# Mutations in a minibinder designed against a plant cyclin-dependent kinase

The target was a cyclin-dependent kinase from a flowering plant (Mesangiospermae), and the sequence used may represent a single domain. The binding site was a largely helical surface with adjoining loops and a short piece of strand. All structures and binding effects described here came from computation, and none was measured.

Target sequence: MSSPSPATTMPSNTKSWSIYGRREITSKYDIKERIGSGAYSDVYRAFRRSDGFPVALKEIHDYQSAFREIEALQTLQNCPNVVVLHEYFWREDEDAVLVLEYLRTDLASVIKEAKRGSGMSVGEIKRWIIQILLGVDACHRNSIVHRDLKPSNLLISDNGVLKLADFGQVSVDFF

Starting design: MSEEKKELEKELKKEIRKVFGLDDDSDEDFESNAEFLSFMFDLLDDFPVEVLRILLRIIKEIVDDAFGEDDE

In silico complex, binder last:
Amino acid sequence: MSSPSPATTMPSNTKSWSIYGRREITSKYDIKERIGSGAYSDVYRAFRRSDGFPVALKEIHDYQSAFREIEALQTLQNCPNVVVLHEYFWREDEDAVLVLEYLRTDLASVIKEAKRGSGMSVGEIKRWIIQILLGVDACHRNSIVHRDLKPSNLLISDNGVLKLADFGQVSVDFF
Amino acid sequence: MSEEKKELEKELKKEIRKVFGLDDDSDEDFESNAEFLSFMFDLLDDFPVEVLRILLRIIKEIVDDAFGEDDE
């Protein structure tokens, strides 16, 4: 049998109101550091305990934004240029935690790094443009308008696959 | 199609052509680029105007980084 897991102290001294205190989540996920924050959301790096699979945990404090994002990602779950939602957890005070595909970087960071170096190759630019268009097309074919696309919401996998993220502002149908 | 949509498509096609028209050293690369251009331009026809506005902003930022900005 494996030894008892160390009772790892949480990274902050905050209790009961933090994601680190949510047993339904921490029993399944080893929650590491916060890697992003917004007006109504916080994003944490985490690992699924059963197999070590990396995920991002997005804690969303606005019910309508969480609902829109969950619904959009479920609709788009088979689209290769859209971030994957693995599961989600609701809280009675209308907080949600989304378990998302972990993606290490984004297009804003890629552009910033390119400005510091020798720029992006023509091949890279071609790959980014076509993948952005494919992701947008996937949304359009499913009657979804993202409404908040920007380079920081275009996440990039280690394999160079670009994925649309942050669907908290989406709308459905234009009729 | 609205006048704004037509203008946005025109500008988007211009930016995309800058990238896909740069490689003229190989017949195979040229034919591949033309096929991609045709595919991408067909996609733009179906996009709503607000999507085209956002795409133009993003694609210009990508293209400008590749071809114009040395000093920040």

The 72-residue binder met the target with three helices. Its first and second helices lay against the target helix running from Val122 to His140. Its third helix also reached target Leu107, Ile111 and the loop carrying Arg147 and Leu149. Each candidate was made from, and compared with, the best design so far. All mutations were in the binder.

(1) L43V weakened the modelled interaction. Leu43, in the binder's second helix, had packed against target Leu133 and Asp137, and the variant could not be placed on the target with confidence. Valine is shorter and less favorable in a helix, so it may have left this space underfilled.

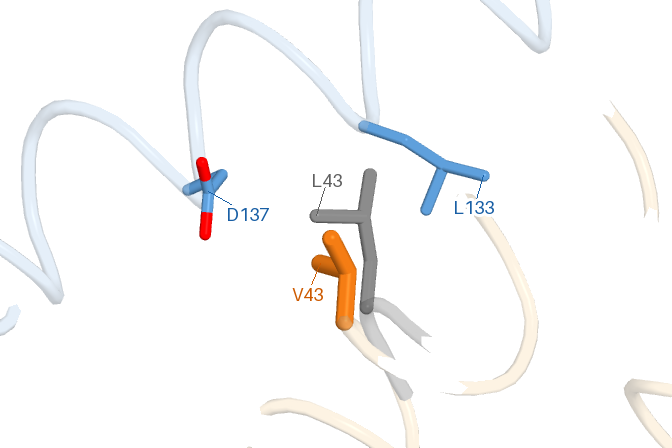
L43V beside target Leu133 and Asp137, with the old side chain in gray, the new one in orange and target residues in blue. In every panel, a dashed line is a polar contact in that particular model; the text goes by what most predictions agree on, which may be fewer bonds.

(2) With F20L, E50S and E69M together, the modelled interaction was weaker. Binder Phe20, in the first helix, had rested on target Lys126, while Glu50, in the third, had formed a salt bridge with target Arg147. Glu69, in the binder's tail, had only grazed target Lys115. No reliable complex emerged. Losing the aromatic ring or the charge pair could explain this, but the mutations were not separated.

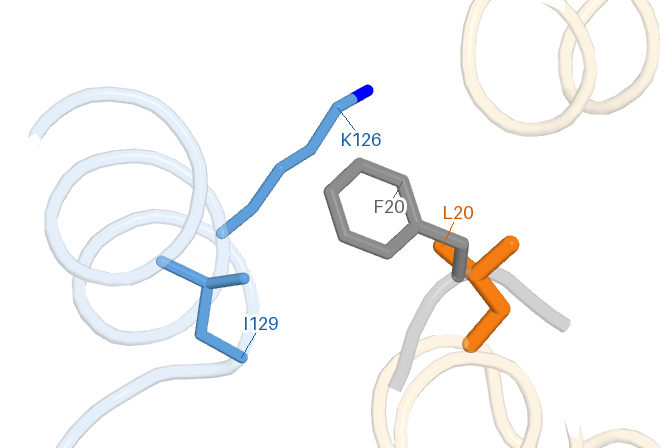
F20L with target Lys126 and Ile129.

(3) F47H gave a weaker modelled interaction. Phe47, in the loop after the binder's second helix, had lain against target Val136 and Asp137. The variant's position was uncertain. Histidine keeps a ring but adds polar atoms, which may have been poorly accommodated next to the valine.

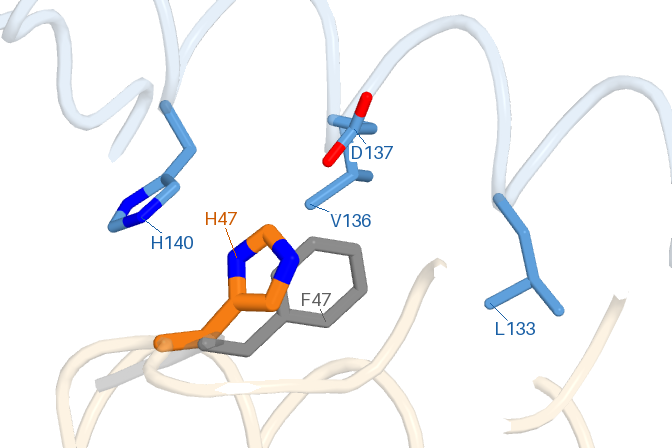
F47H with target Leu133, Val136, Asp137 and His140.

(4) After I16Q, the modelled interaction became weaker. Ile16, in the binder's first helix, had only brushed target Ile129 and Leu133, yet the variant had no dependable binding arrangement. A polar amide may have been costly beside these hydrophobic residues, or may have disturbed the binder's own packing.

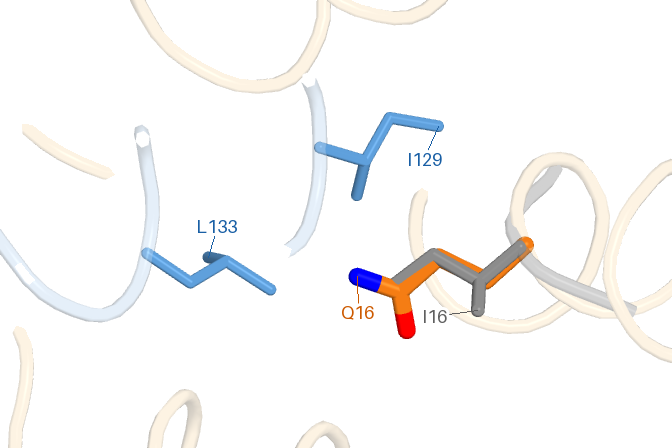
I16Q with target Ile129 and Leu133.

(5) V19M made the modelled interaction weaker. Val19, in the binder's first helix, had nestled among target Ile125, Lys126 and Ile129, and the methionine variant was not confidently positioned. Since both residues are hydrophobic, the longer, more flexible side chain probably fitted less well.

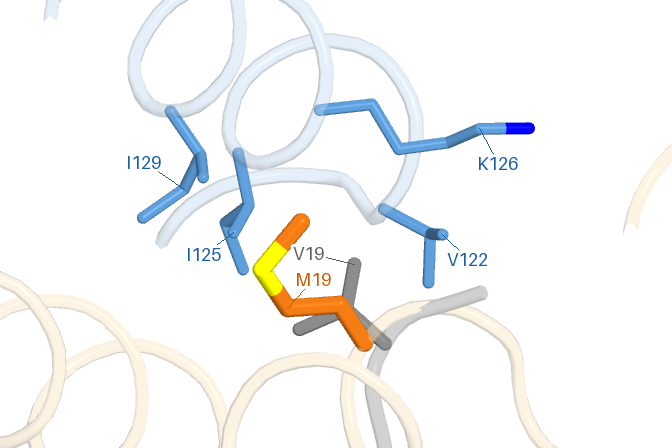
V19M with target Val122, Ile125, Lys126 and Ile129.

(6) I16N led to a weaker modelled interaction. The light contact of binder Ile16 with target Ile129 and Leu133 gave way to an uncertain complex. As with glutamine, an amide appeared unsuited to this nonpolar setting, and asparagine is also a poor helix former.

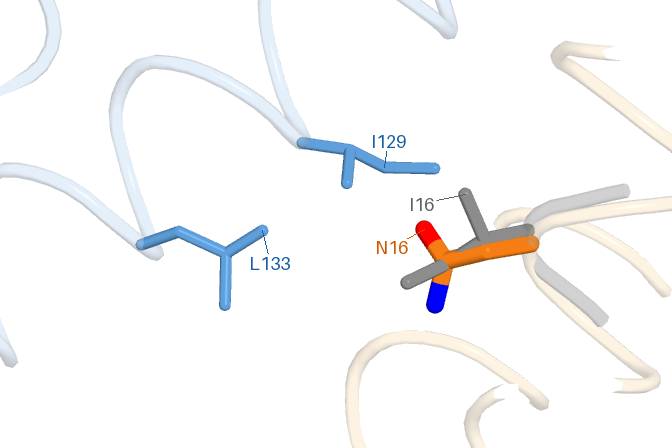
I16N with target Ile129 and Leu133.

(7) The V19A candidate had a weaker modelled interaction. No trustworthy placement was obtained, and alanine probably could not fill the space against target Ile125, Lys126 and Ile129. Taken with the methionine result, this suggested that binder position 19 needed something close to valine's size and shape.

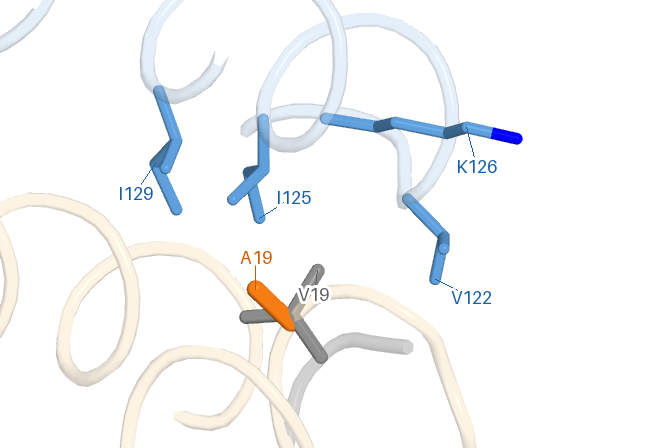
V19A with target Val122, Ile125, Lys126 and Ile129.

(8) I16A, E50D and D65Y together left the modelled interaction about the same. Binder Ala16 made no steady target contact, and Asp50 preserved the salt bridge to target Arg147. In the binder's third helix, Tyr65 lay against target Lys115, whereas Asp65 had touched Ile111 and Met120. Binder Phe20 gained contact with target Ile129 and Arg57 hydrogen-bonded to the target Leu149 backbone, but Leu43 and Glu61 lost packing. Gains and losses may have cancelled. The tolerance of alanine hinted that polarity, more than lost bulk, had been the difficulty at position 16. The starting design remained the best design so far.

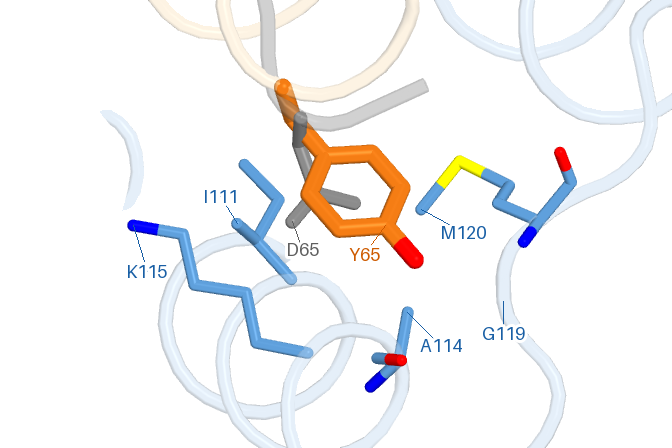
D65Y with target Ile111, Ala114, Lys115, Gly119 and Met120.

(9) E35Q strengthened the modelled interaction. Neither glutamate nor glutamine at this position in the binder's second helix touched the target steadily, so contacts did not explain the change. Removing a negative charge may have eased repulsion within the very acidic binder. The mutation was carried forward.

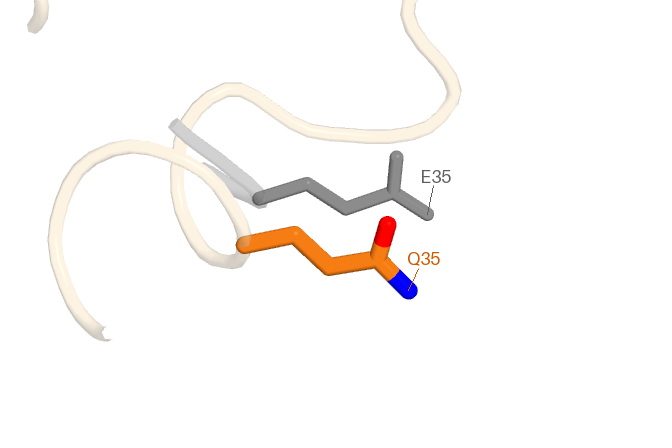
E35Q, with no target residue near enough to be drawn.

(10) With L22V and S32Q, the modelled interaction grew stronger. Position 22 lay in the loop after the binder's first helix and position 32 in its second helix, and neither had a steady target contact before or after. Any benefit was presumably indirect, perhaps through loop shape or glutamine's greater helix preference. Both mutations were kept, with their separate contributions unknown.

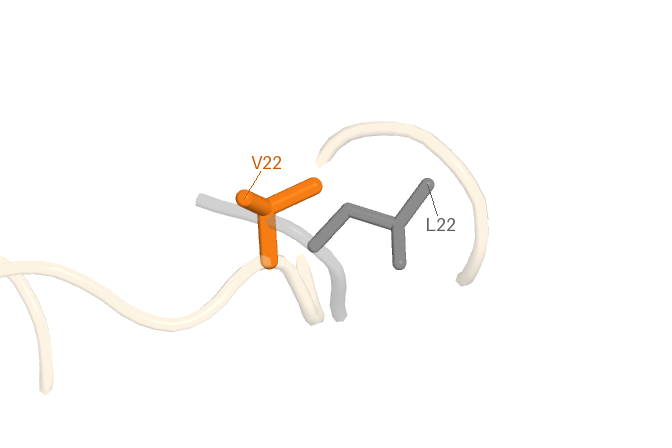
L22V, with no target residue near enough to be drawn.

(11) F36K produced a stronger modelled interaction. In the binder's second helix, Lys36 packed against target Ile130 as Phe36 had done, and the backbone of binder Val22 gained a hydrogen bond to target Lys126. Lysine's hydrocarbon stem can cover a nonpolar residue while its charged tip stays in water. That charge may also have suited the acidic binder. This candidate became the best design so far.

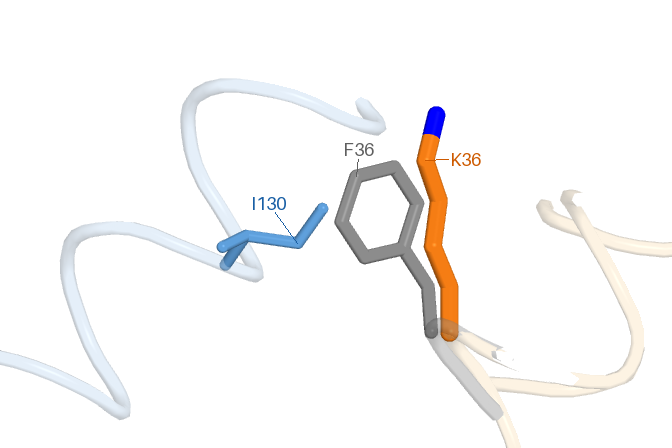
F36K with target Ile130.

(12) The modelled interaction was essentially unchanged by K36P, D65E and E69Q. Binder Pro36 lost the contact with target Ile130, Gln69 no longer grazed target Lys115, and Val22 lost its contacts with target Val122 and Lys126. Binder Asp65 had by now packed on target Ile111 and formed a salt bridge with Lys115, and Glu65 did both. The lost contacts were therefore either dispensable or compensated. These mutations were not retained.

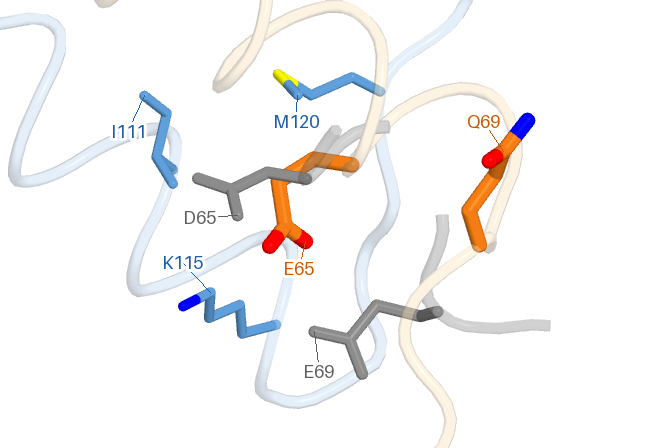
D65E and E69Q with target Ile111, Lys115 and Met120.

(13) F20L, L55V and D65F made the modelled interaction much weaker. Binder Phe20 had spanned target Lys126, Ile129 and Ile130, but Leu20 reached only Lys126. In the binder's third helix, Val55 kept target Val136 but lost Leu133. Binder Phe65 spread over target Ile111, Ala114, Lys115 and Met120, at the expense of the salt bridge. Thinner packing along the central target helix was a plausible cause, though no mutation was tested alone. The candidate was discarded.

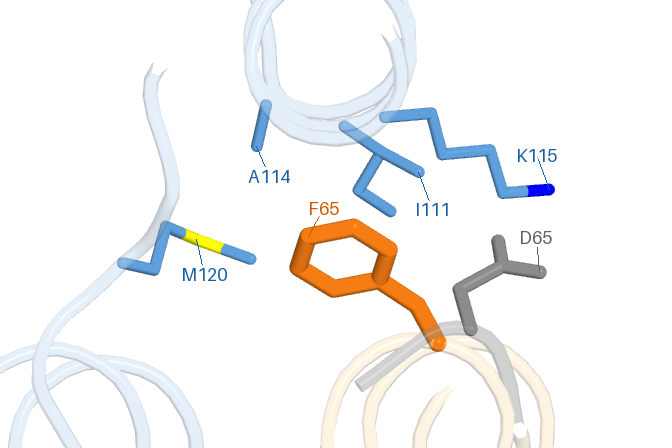
D65F with target Ile111, Ala114, Lys115 and Met120.

(14) L43I, F47A and I54A made the modelled interaction stronger. Binder Ile43 held the contacts with target Leu133 and Asp137, and Ala54, in the third helix, still touched target Leu149. Binder Phe47 had covered target Val136, Asp137 and His140, whereas Ala47 barely reached His140. Binder Pro48 now packed on target His140 and Val145, and Val51 on His140. Several contacts disappeared, including the hydrogen bond from the binder Asp46 backbone to His140 and binder Leu55's packing on Val136. Smaller side chains may have let the loop settle differently, an opportunity that the ring of His47 would not have offered. All three mutations were carried forward, and none could be credited individually.

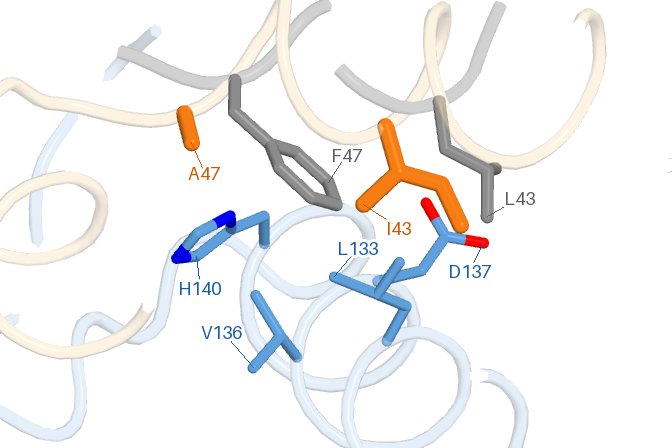
L43I and F47A with target Leu133, Val136, Asp137 and His140.

(15) With I43M and A47P, the modelled interaction weakened. Binder Met43 added target Leu134 to the contacts of Ile43, and Pro47 grazed target His140 as alanine had. Despite some new packing elsewhere, binder Pro48 and Val51 both lost His140. Proline may have constrained the loop, or methionine may have shifted the preceding helix. Neither was kept.

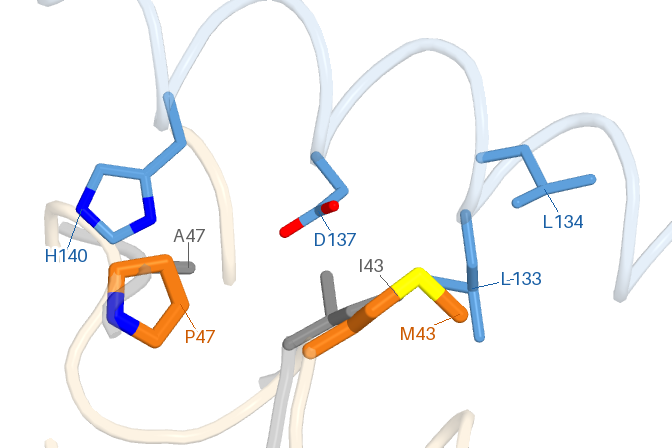
I43M and A47P with target Leu133, Leu134, Asp137 and His140.

(16) P48R, V51G and L55E yielded a far weaker modelled interaction. Binder Pro48 had packed against target His140, Val145 and Phe175, Val51 against His140, and Leu55 against Leu133. The variant could not be reliably positioned. It put charges at nonpolar contacts and a flexible glycine in the third helix, any of which could have been disruptive.

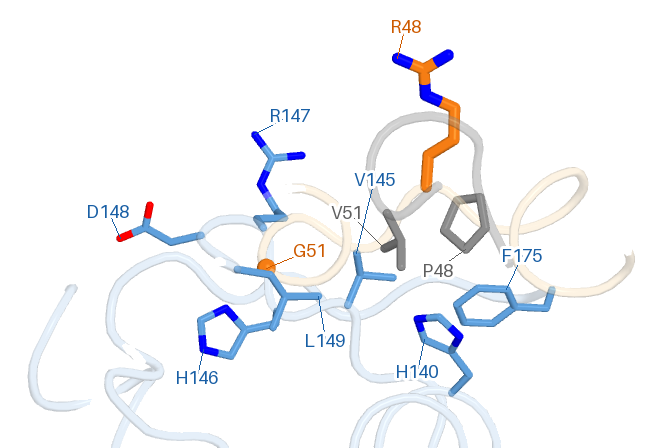
P48R and V51G, laid onto the earlier design's pose, with target His140, Val145, Arg147, Leu149 and Phe175 among the residues drawn.

Candidate 14 was the best design overall, carrying L22V, S32Q, E35Q, F36K, L43I, F47A and I54A. Its modelled interaction was far stronger than that of the starting design, and its interface was predicted with confidence.

Final design: MSEEKKELEKELKKEIRKVFGVDDDSDEDFEQNAQKLSFMFDILDDAPVEVLRALLRIIKEIVDDAFGEDDE

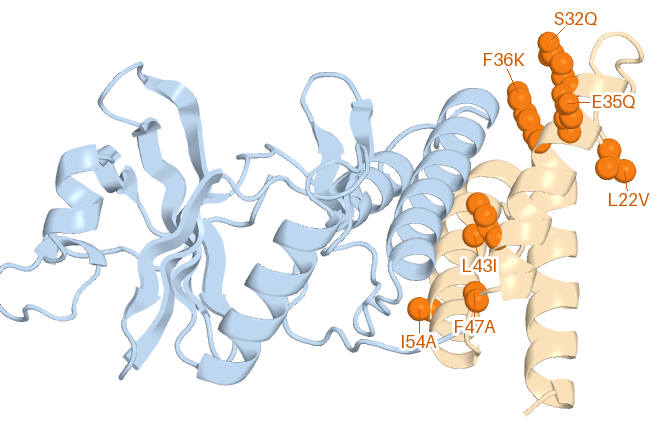
The final complex, with the target in pale blue, the binder in pale orange and side chains that differ from the start as orange spheres.

For this target, the predictions favored well-fitted hydrophobic side chains along the helix bearing Ile125, Ile129 and Leu133. On the binder, these were valine at 19, phenylalanine at 20, leucine or isoleucine at 43 and leucine at 55, with only 19 and 43 probed by single mutations. Binder Phe39, Met40, Ile59 and Ile62 added to this packing, and Ile58 covered target Leu149 and Leu154, but these were never varied. Near target His140, the favored arrangement had alanine at binder positions 47 and 54, with Pro48 and Val51 against the histidine.

At the edges, the favored design paired binder Glu50 with target Arg147 and Glu61 with Lys115, while position 65 appeared tolerant. Less negative charge at binder positions 35 and 36 was also favored. The predictions argued against amides at 16, a longer or shorter residue at 19, valine at 43 and histidine at 47. Less directly, they disfavored shrinking Phe20 or Leu55 and placing charges on the nonpolar contacts at 48 and 55.